An arginine on a short helix stood at the center of this site on the small subunit of molybdopterin converting factor from Nitrososphaerota. The binder was an antibody Fv, with its heavy chain (HC) and light chain (LC) each numbered sequentially. No experiment stands behind the structures or binding outcomes described here; all are predictions.

Target: MKCHIDLLEMALTVNFYSSYLRRAAGGETIRLEESPRTVRELLDLLAAKLGKSFEELVYDPRQKTLKRAIVLLVNGHSIKMLKGLDTPLHPDDNVSIDTVEVIEVVGGG

Starting design: VH: QVKLQQSGAEFVKAGASVKLSCKTSGYTFTGYEIHWVKQSPGQGLEWIGEILTYSGVTNYNQKFKGKATLTVDKSSSTAYMHLNSLTSEDSAVYYCTSWGRFTSSWGQGTTVTVSS VL: DIELTQSPLSLPVSLGDQASISCTSSQSVPSINGLQFLHWYLQKPGQSPKLLIYTASKRASGVPDRFSGSGSGTDFTLKISRVEAADLGIYFCSQEAPNSETFGGGTKLEIK

Backbone model:
């Protein structure tokens, strides 16, 4: 009984906190059956599932780069403070993607 | 493909409350968002607020804070809007809407008529 | 608070005419990684609104290519190249901000 419940709870969860991202993803959360090993593999998988609008807003799968206004957290920690796109992922991890306001700074920026 | 079915027309007295329902079908309710929109005669559309159906998080238009309360029942795939302290200004058609991947589905609307 | 102003309020046409509807935002619509979250809806008589154009210029599924959207910043336009009877109704623009939405006042497309 406990082992069955543990298997069902080991799905990777991706949360989309910005309303802009929810338009591309189709909702606030996606539960994945696949087990991507890194953030890069996750983003490639999401691009394949969600298509051009995800690629335009979030992740360029050709260049393997996150778009400028995107923040990605693994279990509450920004990947910028981890290993970036090479950050390892585990089946029970919680990934959050959000947009940030970009303030243009003239001359200093 | 996604469908939103709203509850029937409401005829209520000023000062009363009403609870409108919006049942979704055609895909999983959990993880989507439901918006509510008011359409008054001759006044266009006003966004009331949204509820995120997985987390239960709500966001309201400031104009409707204190007037409207949004809830969901995941087991029945139904979103609700409670409107309190009704006045004639609340007489309108109320829509629920849901977004997919850049698709927007609207319910058929529920007419609320408030009498003195 | 953001306000959306549509022009004209009423647009009488003959079938087959080109139609142009304007939506002006009181504040610049931010570009989020190249997309501007301004949308267009059509409400046909007796029906709920239906999405026509999303993110300023992209047609929703099933929307004919005679509908086109354009614009940036504060000024946005919806064009219909050849009006058909099925296009009659009220057109609304809307703008998303984080966790909120604003609608324009509407433009009624009707027969002369």

That arginine, target Arg23, formed salt bridges with HC Glu33 and LC Glu96 and lay against HC Trp99, HC Phe102 and LC Phe37. Each mutant was compared with the reference, the best design so far. Below, residues without HC or LC belong to the target.

With HC Thr53→Ile and LC Glu96→Tyr in place, the binder was predicted to underperform the reference. In CDR-L3, the tyrosine packed on Ser19, Tyr20 and Arg23 but could not replace the glutamate's salt bridge. In CDR-H2, the isoleucine lost a faint contact with Glu28. The pose shifted, and the salt bridges from HC Glu33 to Arg23 and HC Glu50 to Arg22 also broke. Lost charge pairing was a plausible cause, though neither swap was tested alone.

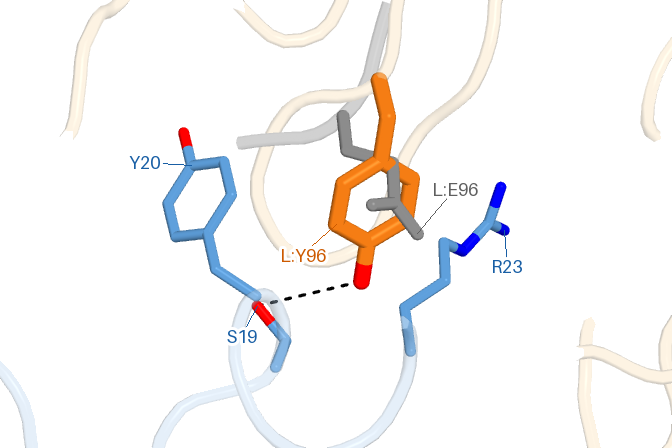
LC Glu96→Tyr is shown with the old side chain in gray, the new one in orange, and target Ser19, Tyr20 and Arg23 in blue. In every panel, a dashed line is a polar contact in that particular model; only those that persist from model to model count as bonds in the text.

The computed binding call for HC Phe29→Ser was a gain. This CDR-H1 phenylalanine had made no steady target contact, and the serine only brushed Gly26, Gly27 and Thr29. Its neighbor HC Thr30, however, gained packing and a backbone hydrogen bond with Thr29, suggesting that the smaller residue let the loop settle against the target strand. This mutant became the reference.

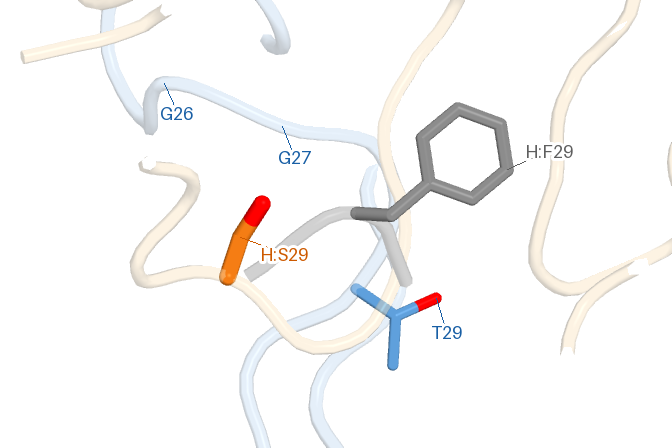
HC Phe29→Ser is shown near Gly26, Gly27 and Thr29, with the old binder laid onto the new pose.

The sequence containing HC Leu52→Glu was predicted to bind far more loosely. The CDR-H2 leucine had packed on Arg22 and Glu28, whereas the mutant could not be placed on the target with confidence. A carboxylate might have paired with Arg22, but it probably cost nonpolar packing and brought a like charge close to Glu28.

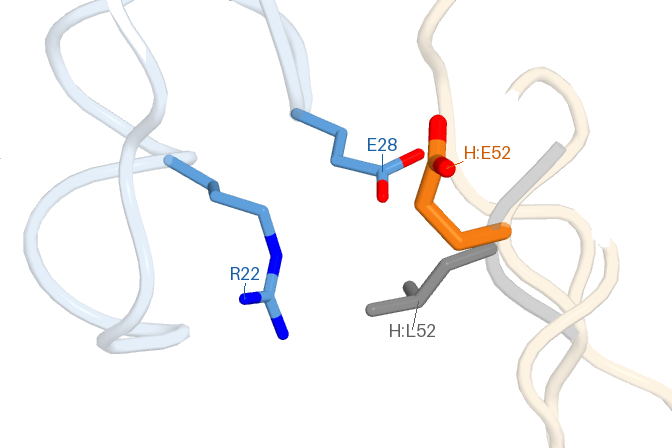
HC Leu52→Glu is shown beside Arg22 and Glu28, with the mutant laid onto the reference pose.

In the model, HC Arg101→Pro appeared strongly unfavorable to binding. The CDR-H3 arginine had stretched across Ala24, Ala25, Gly26 and Leu50 and hydrogen-bonded to the backbone of Lys49 and Leu50. No reliable complex emerged with proline, which lacks both the reach and the hydrogen-bond donors and may also have distorted the loop.

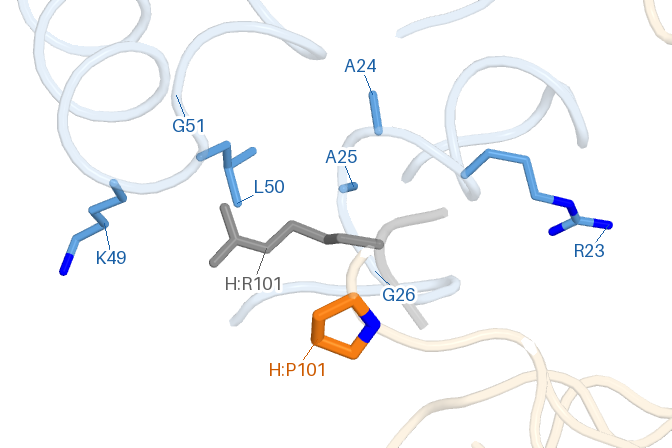
HC Arg101→Pro is overlaid on the reference pose near Ala24, Ala25, Gly26, Lys49 and Leu50.

With HC Tyr54→Phe, predicted binding stayed about where it was. Both rings packed on Glu28 and Thr29 from CDR-H2, and the backbone hydrogen bond to Glu28 survived. The hydroxyl seemed to contribute little, and the reference kept its tyrosine.

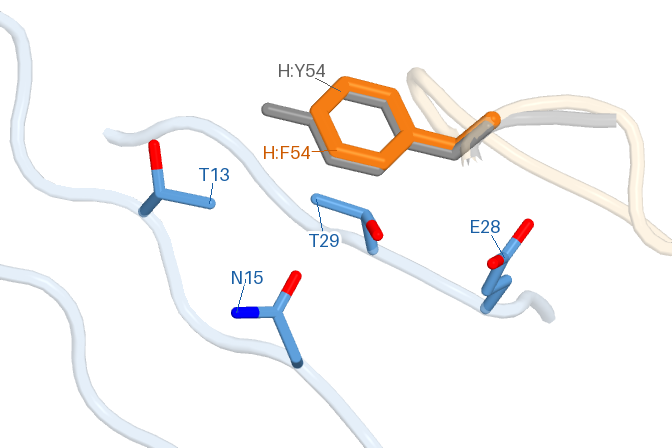
HC Tyr54→Phe is shown with Thr13, Asn15, Glu28 and Thr29.

Carrying HC Phe102→Trp and LC Asn99→Gly, the binder was predicted to outperform the reference. The CDR-H3 tryptophan kept the phenylalanine's backbone hydrogen bond with Arg23 and its packing on Arg23, Ala24 and Ser53. It added a hydrogen bond to Ser53, which an indole NH can donate and a phenyl ring cannot. HC Arg101 meanwhile lost contact with Ala25 and Gly26. Neither residue at LC position 99 touched the target steadily, but an indirect effect could not be excluded. Both swaps were carried forward.

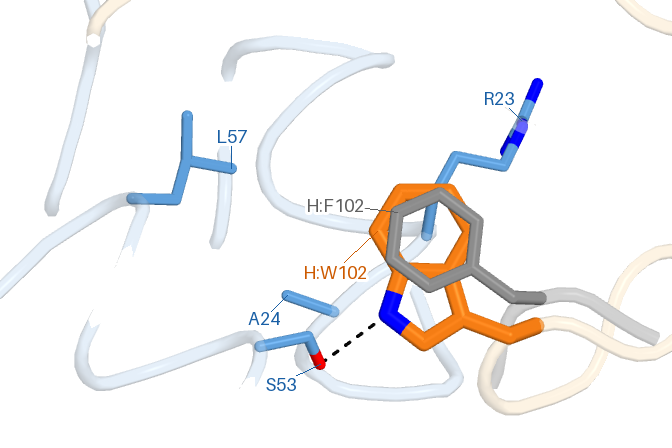
HC Phe102→Trp is shown against Arg23, Ala24, Ser53 and Leu57.

For HC Glu33→Ala, HC Tyr54→Arg and HC Arg101→Asn together, the computed call was a loss. The alanine in CDR-H1 gave up salt bridges to both Arg22 and Arg23. The new arginine lost the tyrosine's contacts with Glu28 and placed a positive charge near Arg31. The shorter asparagine traded contacts at Lys49 and Leu50 for hydrogen bonds to the backbone of Ala24 and Ser53. Any of the three could have contributed.

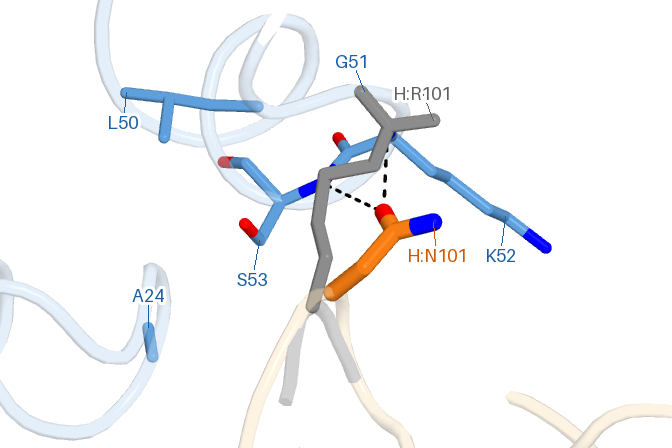
HC Arg101→Asn is shown near Ala24, Leu50 and Ser53, with the old binder laid onto the new pose.

The mutant containing HC Tyr32→His, LC Ala56→Val and LC Ala97→Arg was expected to bind more tightly. The CDR-H1 histidine only grazed Glu28, the CDR-L2 valine made no steady contact, and the CDR-L3 arginine skimmed Ser19 and Tyr20 as the alanine had. HC Arg101 regained its packing on Ala25 and Gly26, but the swapped residues' own contacts did not explain the gain. All three entered the reference.

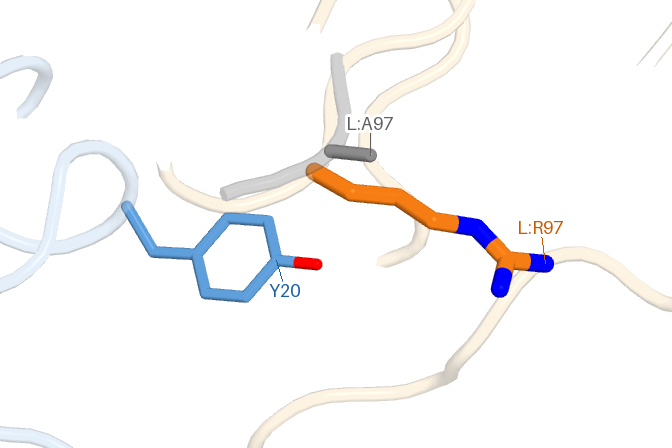
LC Ala97→Arg is shown beside Tyr20.

Placed in this reference, HC Gly100→Tyr appeared unfavorable to predicted binding. The CDR-H3 glycine had lain lightly against Arg22, Arg23 and Gly26. The tyrosine packed on Gly26 and new hydrogen bonds formed elsewhere, but HC Arg101 came off Ala24 and Ala25, and HC Thr53 lost its hydrogen bond with Glu28. The ring may have crowded a closely fitted loop.

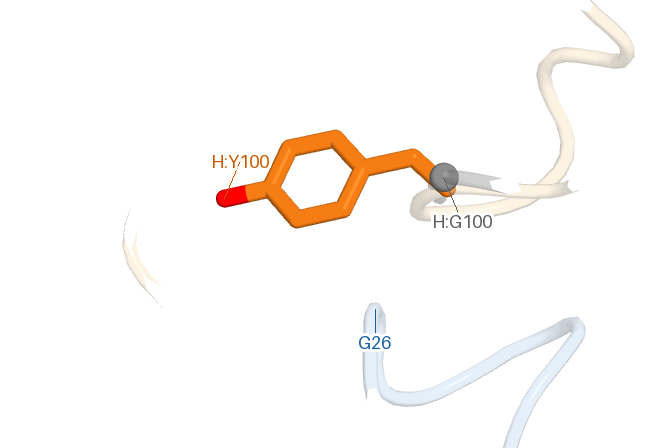
HC Gly100→Tyr is shown next to Gly26.

With HC Arg101→Asn and HC Trp102→Phe, modelled binding fell sharply, and no dependable pose was found. Asparagine was probably too short for the arginine's contacts at Lys49 and Leu50, while phenylalanine could not make the tryptophan's hydrogen bond to Ser53. Earlier references had accommodated the phenylalanine, which cast suspicion on the asparagine or the combination without settling the matter.

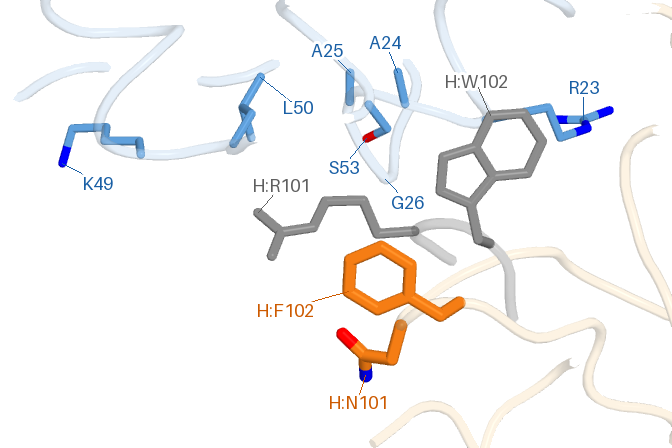
HC Arg101→Asn and HC Trp102→Phe are overlaid on the reference pose near Arg23, Ala24, Lys49, Leu50 and Ser53.

With HC Arg101→Lys in place, the binder roughly matched the reference in the prediction. Lysine kept only the packing on Leu50 and the hydrogen bond to its backbone. A long side chain with a positively charged donor at its tip apparently sufficed, even without the contacts from Ala24 to Gly26. The arginine was retained.

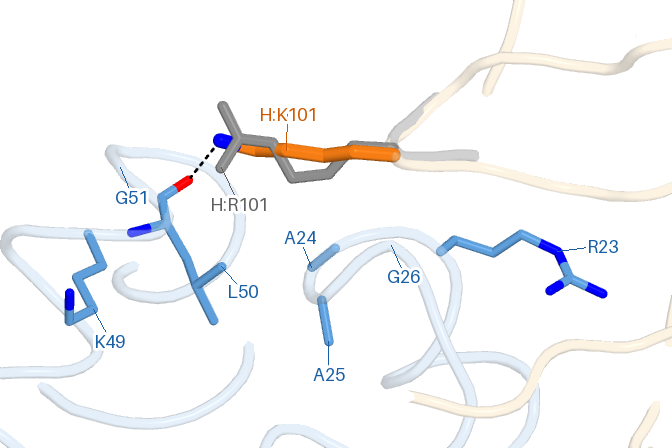
HC Arg101→Lys is shown near Ala24, Ala25, Gly26, Lys49 and Leu50.

The computed call for HC Thr30→Glu was essentially no change. The threonine had packed on Thr29, while the glutamate made a backbone hydrogen bond there and reached Arg31 to form a salt bridge. At the edge of the interface, competition from water may have offset the new ion pair. The swap was not kept.

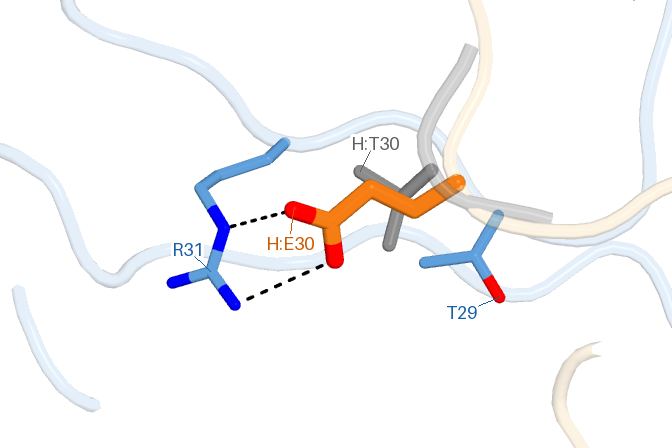
HC Thr30→Glu is shown with Thr29 and Arg31.

The sequence containing HC Trp99→Met was predicted to bind much more loosely. The CDR-H3 tryptophan had packed on Arg23, which the methionine scarcely reached. HC Tyr54 and HC Ser55 also lost some contact with Glu28. A flat aromatic ring can stack against arginine, and a flexible methionine was probably a poor substitute.

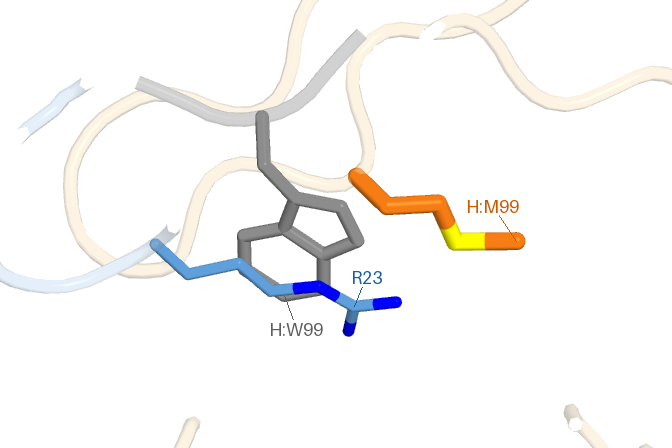
HC Trp99→Met is shown beside Arg23, with the old binder laid onto the new pose.

HC Leu52→Asn seemed, in the model, highly unfavorable to binding. The leucine's packing on Arg22 and Glu28 vanished and the pose moved, breaking the HC Gly31 backbone hydrogen bond with Glu28 and the HC Glu33 salt bridge with Arg23. Since a neutral polar residue fared badly, as glutamate had, lost hydrophobic packing was a better common explanation than charge repulsion.

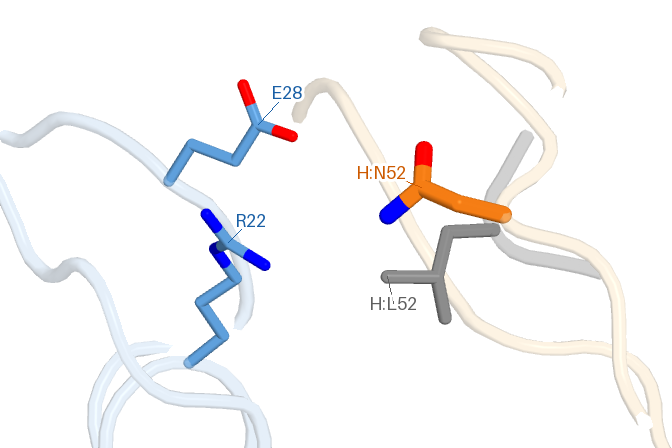
HC Leu52→Asn is shown near Arg22 and Glu28, with the old binder laid onto the new pose.

With LC Phe37→Ile, expected binding dropped steeply. The CDR-L1 phenylalanine had spanned Tyr20, Arg23 and Leu57, but isoleucine reached only Tyr20, and LC Glu96 lost its packing on Arg23 too. Hydrophobicity alone seemed insufficient here without the breadth of the ring.

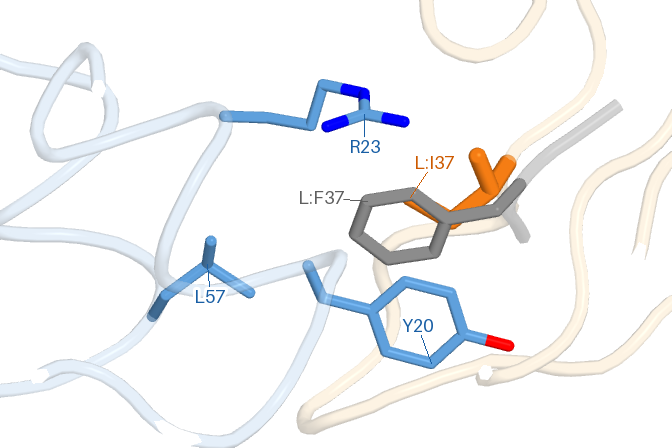
LC Phe37→Ile is shown with Tyr20, Arg23 and Leu57.

Bearing HC Thr30→Leu and LC Ser31→Ala, the binder was predicted to be about level with the reference. The leucine packed on Thr29 and Arg31 and formed a backbone hydrogen bond with Thr29, while the CDR-L1 alanine lost the serine's contact with Val106. These peripheral changes may have been minor or may have cancelled. Neither was kept.

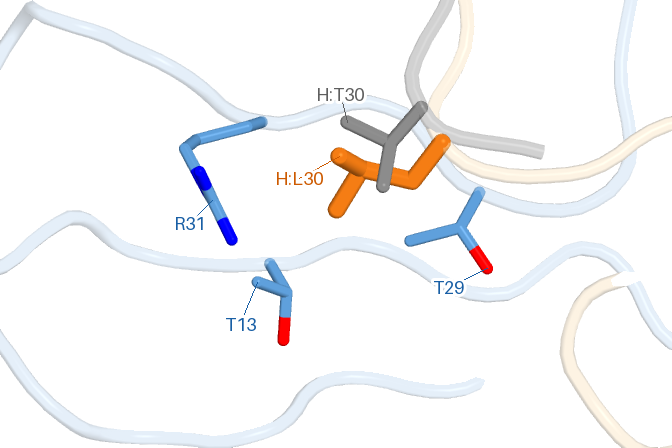
HC Thr30→Leu is shown with Thr13, Thr29 and Arg31.

The best design overall therefore carried HC Phe29→Ser, HC Tyr32→His, HC Phe102→Trp, LC Ala56→Val, LC Ala97→Arg and LC Asn99→Gly. It was predicted to bind far better than the starting design, with a confidently modelled interface.

Final design: VH: QVKLQQSGAEFVKAGASVKLSCKTSGYTSTGHEIHWVKQSPGQGLEWIGEILTYSGVTNYNQKFKGKATLTVDKSSSTAYMHLNSLTSEDSAVYYCTSWGRWTSSWGQGTTVTVSS VL: DIELTQSPLSLPVSLGDQASISCTSSQSVPSINGLQFLHWYLQKPGQSPKLLIYTVSKRASGVPDRFSGSGSGTDFTLKISRVEAADLGIYFCSQERPGSETFGGGTKLEIK

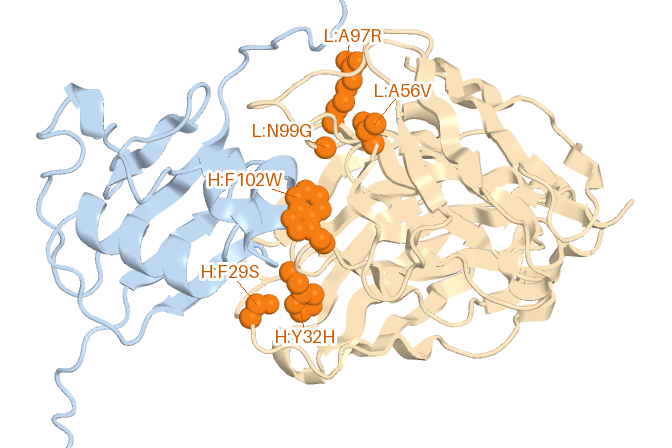
The final complex is shown with the target in pale blue, the binder in pale orange, and the side chains that differ from the start as orange spheres.

Taken together, the predictions favored enclosing Arg23 with aromatic rings at HC Trp99, HC Trp102 and LC Phe37. They also favored keeping its acidic partners, HC Glu33 and LC Glu96, although these were only replaced alongside other swaps. Arg22 and Glu28 called for a hydrophobic residue such as HC Leu52, with backbone hydrogen bonds to Glu28 nearby. Leu50 suited a long, basic side chain at HC position 101, either arginine or lysine. Small residues were preferred at HC positions 29 and 100, whereas HC position 30 tolerated varied chemistry and HC position 54 accepted either tyrosine or phenylalanine. The models argued against polar residues at HC position 52, bulk at HC position 100, proline or a short side chain at HC position 101, and trading the rings around Arg23 for aliphatic side chains.